# A nanobody against the chemotaxis protein CheW

A proline, set in a strand among leucines and isoleucines, marks a largely hydrophobic site on CheW from a Xanthomonadales bacterium. Loops bearing charged residues border it. The structures and outcomes described here are computed rather than measured, and they may be mistaken.

Target sequence: MESRDLRGLLMTVTNGRVLLPNASVAEVITFSEPERVSNAPEWLFGRIRWRGWRIPLISFSLLAGMALEERVEGARVAVVKALDDPLRLPYIGVLTQGFPRLTTVSPDILVPNLDFSGERPGVLINLMLRDDQVVIPDLEAIESALRDVFANAA

Starting nanobody: QVQLQESGGGLVQAGGSLRLSCAASGSISKQLFMGWYRQAPGKQRELLASIIGEILMLYADSVKDRFTISRDNAKNTVYLQINSLKPEDTAVYYCNSVRVTSRNSGEEYWGQGTQVTVSS

Residues are numbered sequentially along each chain, without an antibody numbering scheme. Each variant makes one edit to the running best, initially the starting nanobody, and is compared with it.

## 1. S50E

Binder S50, in CDR2, grazes target P107. With glutamate here, predicted affinity is lower. The variant has no reliable pose, but a larger, charged side chain may fit poorly beside this nonpolar surface.

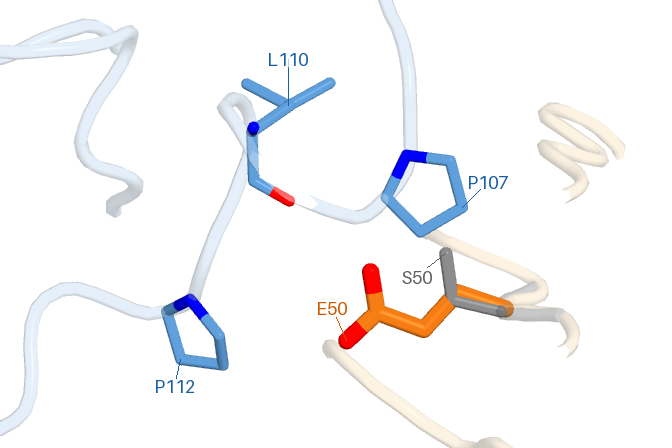
S50E is overlaid on the earlier pose near P107, L110 and P112, with the old side chain gray, the new one orange and target residues blue. Here and below, any dashes link polar atoms that lie close in one sampled model; a bond that most other predictions lack is treated as absent in the text.

## 2. I52D

Binder I52, also in CDR2, rests against target L110 and L127. Aspartate is strongly disfavored by the calculation. No dependable pose emerges; the edit probably trades hydrophobic packing for a charge that leucines cannot stabilize.

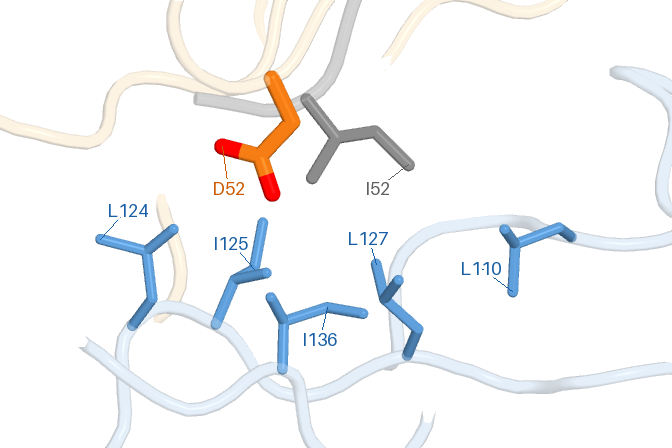
I52D is overlaid on the earlier pose near target L110, L127 and I136.

## 3. F33I

In CDR1, binder F33 lies against target P112. The isoleucine variant ranks far lower, and its placement is uncertain. Aromatic faces pack well on proline rings, an arrangement that a branched aliphatic group may be unable to reproduce.

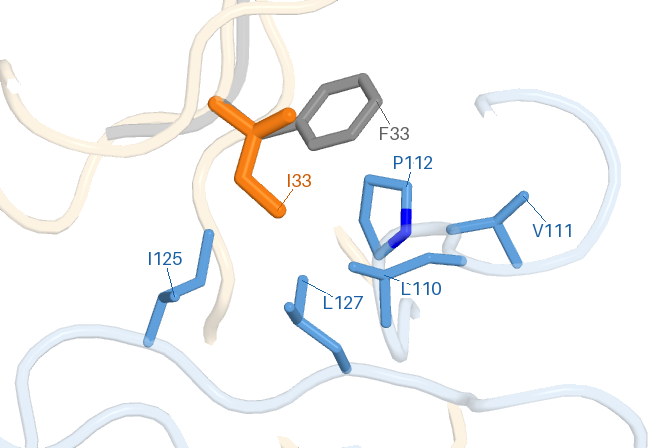
F33I is overlaid on the earlier pose near target L110, P112 and I125.

## 4. K30S

Binder K30, in CDR1, has no consistent target contact. Serine leaves predicted affinity about the same. It finds no steady partner either, and the running best keeps lysine.

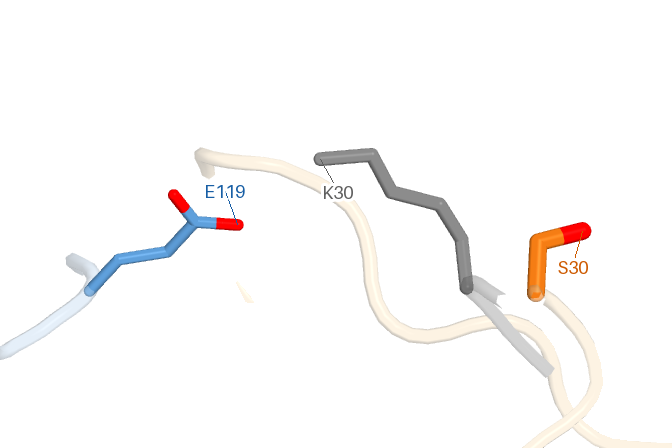
K30S is shown with target E119.

## 5. F33V

This edit puts valine in place of the binder ring that meets target P112. The variant is predicted to bind much worse and has no trustworthy pose. As with isoleucine, hydrophobicity alone seems insufficient.

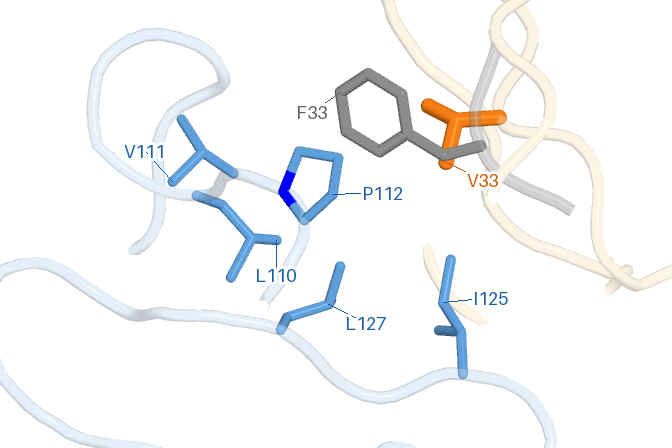
F33V is shown with target L110, P112 and I125.

## 6. L56F

Binder L56, in CDR2, contacts target L6, P21 and I136. Phenylalanine is strongly favored by the calculation, and this variant becomes the running best. The ring keeps those partners and also reaches target L19, L20, V105 and L110. It probably fills a hydrophobic pocket that leucine only partly occupies.

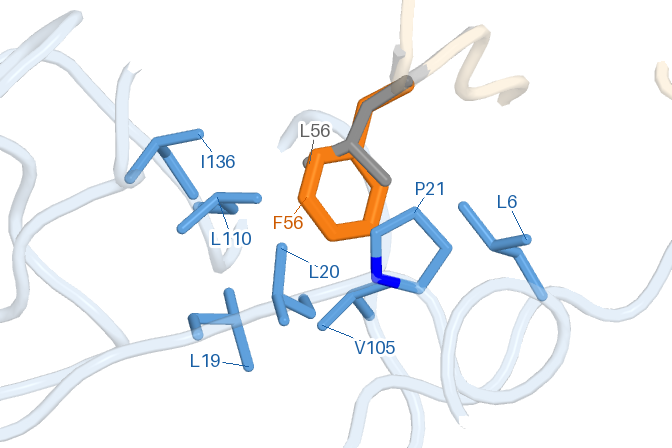
L56F is shown among target L6, L19, L20, P21, V105, L110 and I136.

## 7. G106F

Binder G106, in CDR3, only brushes target L114 in the running best, though their backbones share a hydrogen bond in the starting model. Predicted affinity is far lower with phenylalanine, and no convincing pose results. The loop may need glycine's small size or backbone freedom.

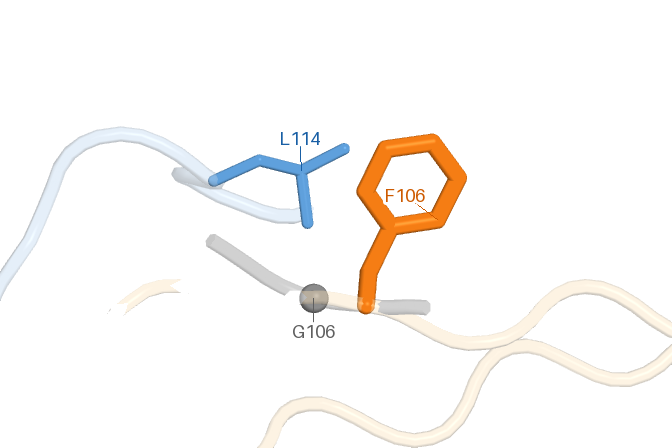
G106F is shown with target L114.

## 8. I55L

Binder I55, in CDR2, sits against target P21. The leucine variant ranks about level, so isoleucine stays. Leucine keeps P21 and adds target L83 and L139, a reminder that extra contacts need not raise predicted affinity.

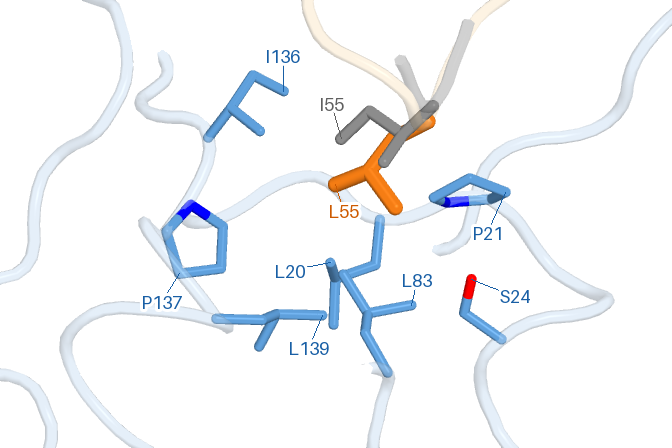
I55L is shown with target P21, L83 and L139.

## 9. L32F

In CDR1, binder L32 contacts target L124 and I125. Phenylalanine makes little difference to the calculation and is not retained. It meets the same residues, suggesting that extra bulk finds nothing more to fill.

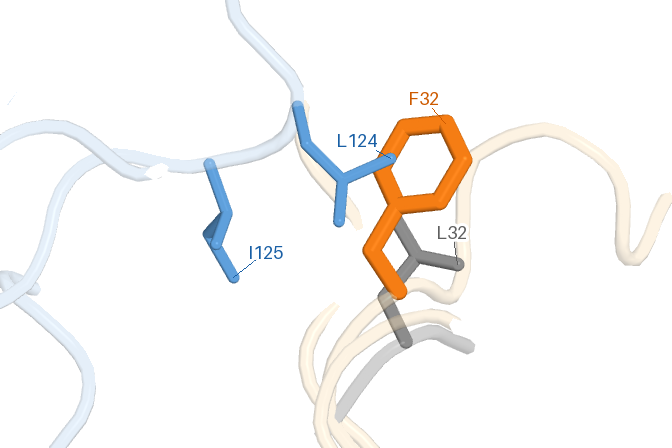
L32F is shown with target L124 and I125.

## 10. G106E

Glutamate replaces the binder glycine that skims target L114. This variant ranks far lower. It adopts a different pose, with E106 near the like charge of target D108. Repulsion may contribute, but since uncharged phenylalanine also fares badly, losing glycine is the simpler explanation.

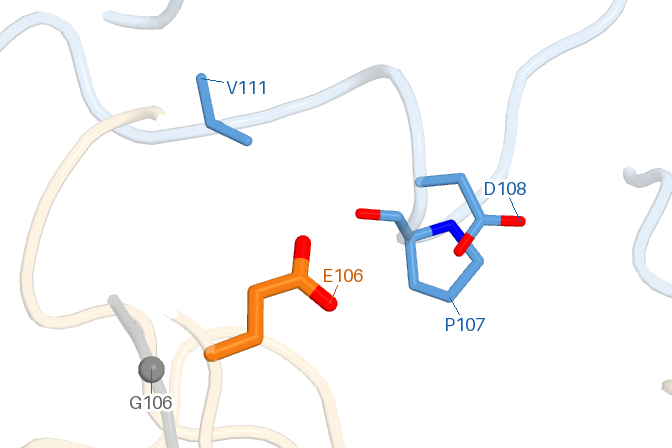
G106E is shown near target P107, D108 and V111, with the old binder overlaid on the new pose.

## 11. S102R

Binder S102, in CDR3, lightly touches target G118 and E119. With arginine, predicted affinity is essentially unchanged, and serine stays. R102 lies against both residues and forms a salt bridge with E119, while binder F56 loses target L6. That loss may offset the gain, or an exposed salt bridge may simply be worth little.

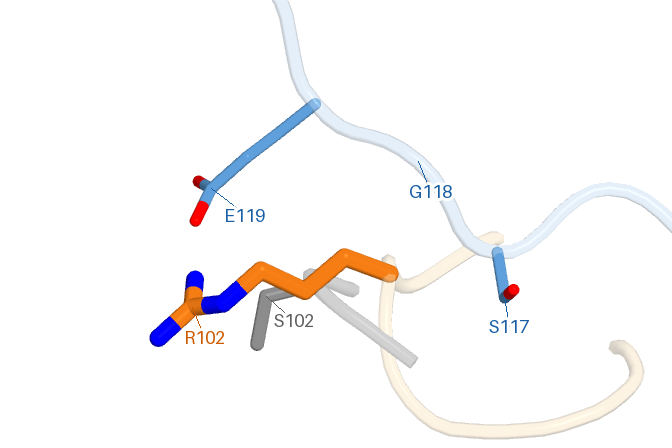
S102R is shown with target S117, G118 and E119.

## 12. Y59D

Binder Y59, in CDR2, leans on target R4. The aspartate variant is predicted to bind worse. D59 forms a salt bridge with R4, but the backbone hydrogen bonds from binder framework residues K64 and F67 to R4 disappear, as does the salt bridge between K64 and target D5. The new pairing apparently cannot replace this network.

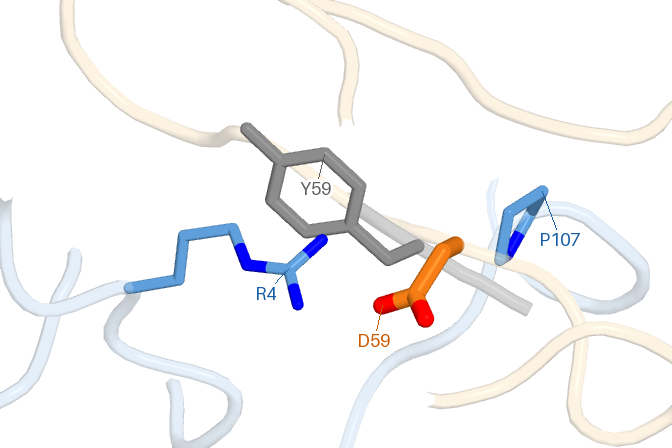
Y59D is shown with target R4 and P107.

## 13. Y59K

Here lysine replaces the binder tyrosine beside target R4. The calculation disfavors it. K59 makes only glancing contact with target P107, and the same framework interactions vanish. Since opposite charges cause the same losses, the tyrosine ring probably holds R4 where the framework can engage it.

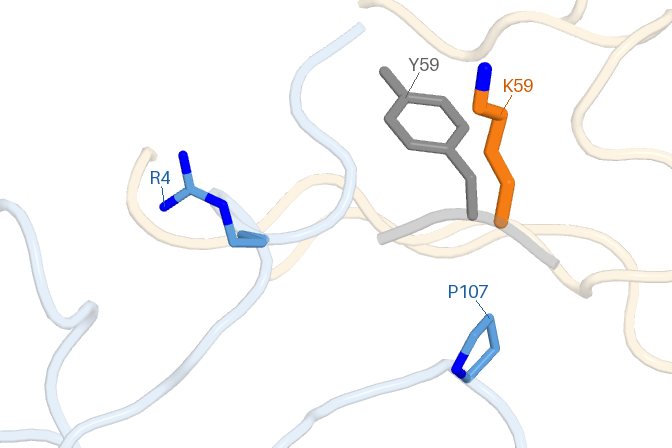
Y59K is shown with target R4 and P107.

## 14. V98W

Binder V98, in CDR3, abuts target P112. Tryptophan ranks much lower and yields no reliable pose. With binder F33 already on this proline, there may be no room for so large a ring.

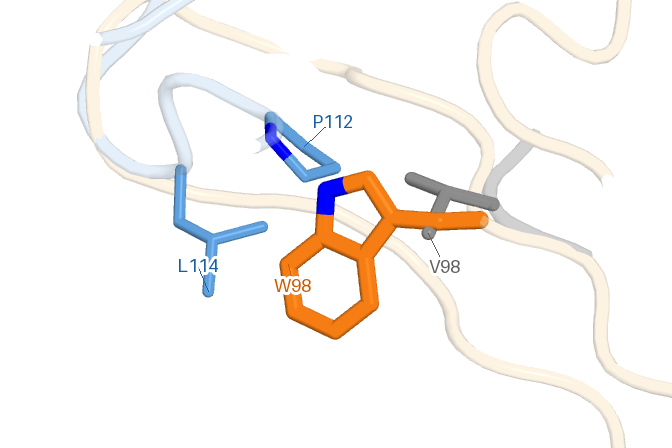
V98W is overlaid on the earlier pose near target P112 and L114.

## 15. F33D

Aspartate now replaces the binder phenylalanine on target P112. Predicted affinity is far lower, with the pose again unresolved. Charge may add a penalty, but the shared loss across isoleucine, valine and aspartate is the aromatic ring.

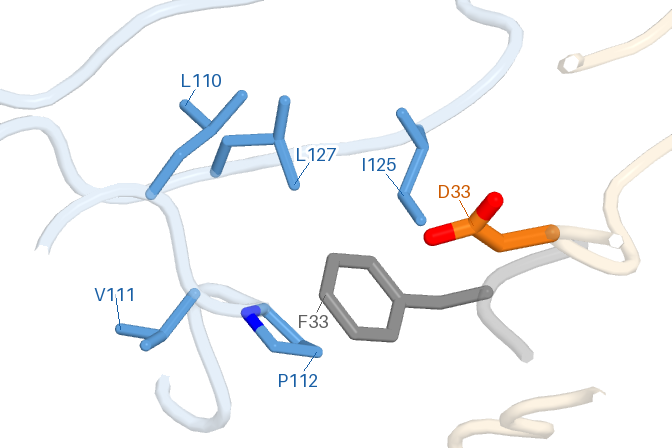
F33D is shown with target L110, P112 and I125.

## 16. V100M

Binder V100, in CDR3, contacts target I125. Methionine ranks about the same, and valine is kept. The I125 contact persists, so either hydrophobic side chain seems adequate. Elsewhere, binder D61 is no longer near the like charge of target D5, without evident benefit.

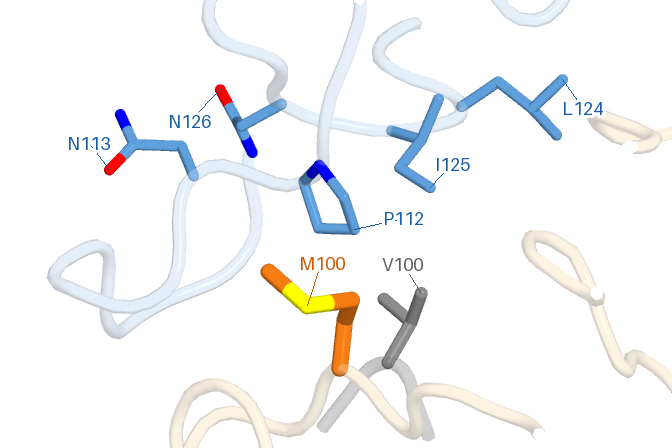
V100M is shown with target P112, L124 and I125.

## 17. L32N

Asparagine replaces the binder leucine against target L124 and I125. The variant is predicted to bind better and becomes the running best. N32 keeps the I125 contact and hydrogen-bonds to the backbone of L124, which likely helps by satisfying a polar group that leucine and phenylalanine cannot.

Other changes may share in the result. Binder K30 gains a salt bridge with target D138 and binder V100 reaches target G118, although binder E54 comes near the like charge of target E140.

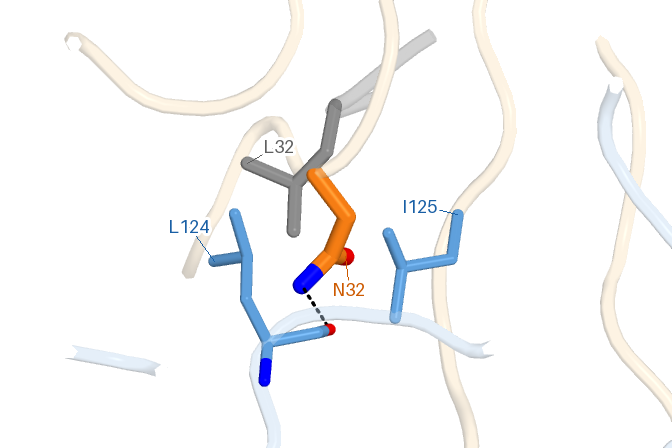
L32N is shown with target L124 and I125.

## What the predictions favor

The best design overall carries L32N/L56F. It ranks far higher than the start, and its modelled interface is moderately confident.

Final nanobody: QVQLQESGGGLVQAGGSLRLSCAASGSISKQNFMGWYRQAPGKQRELLASIIGEIFMLYADSVKDRFTISRDNAKNTVYLQINSLKPEDTAVYYCNSVRVTSRNSGEEYWGQGTQVTVSS

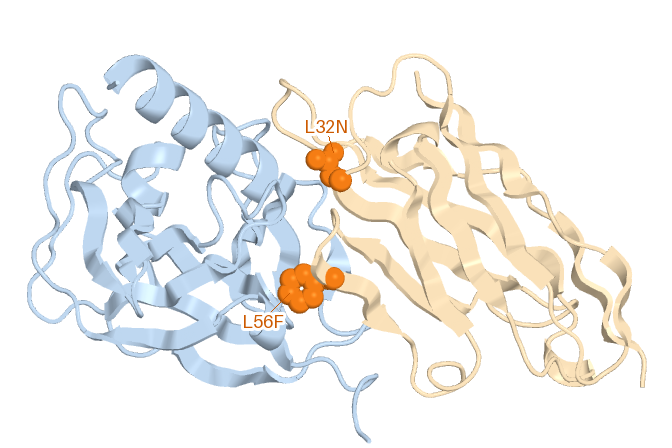
The final complex has the target in pale blue, the binder in pale orange and the side chains changed by L32N/L56F as orange spheres.

The predictions favor a hydrophobic center built from CDR2, with binder F56 filling the pocket around target L6, L19, L20, P21 and V105, and binder I52 covering target L110 and L127. Binder L58 adds packing, though it is untested. Target P112 appears to want an aromatic ring at binder position 33 and a compact neighbor at 98.

At the edges, the calculation prefers asparagine at binder position 32 for the backbone of target L124, tyrosine at 59 to support the network around target R4 and D5, and glycine at 106 beside target L114. Binder positions 30, 55, 100 and 102 tolerate the edits tried, without predicted gain.

The predictions argue against negative charge at binder positions 50 and 52, added bulk at 98 and 106, and giving up the rings at 33 and 59, even in exchange for a salt bridge.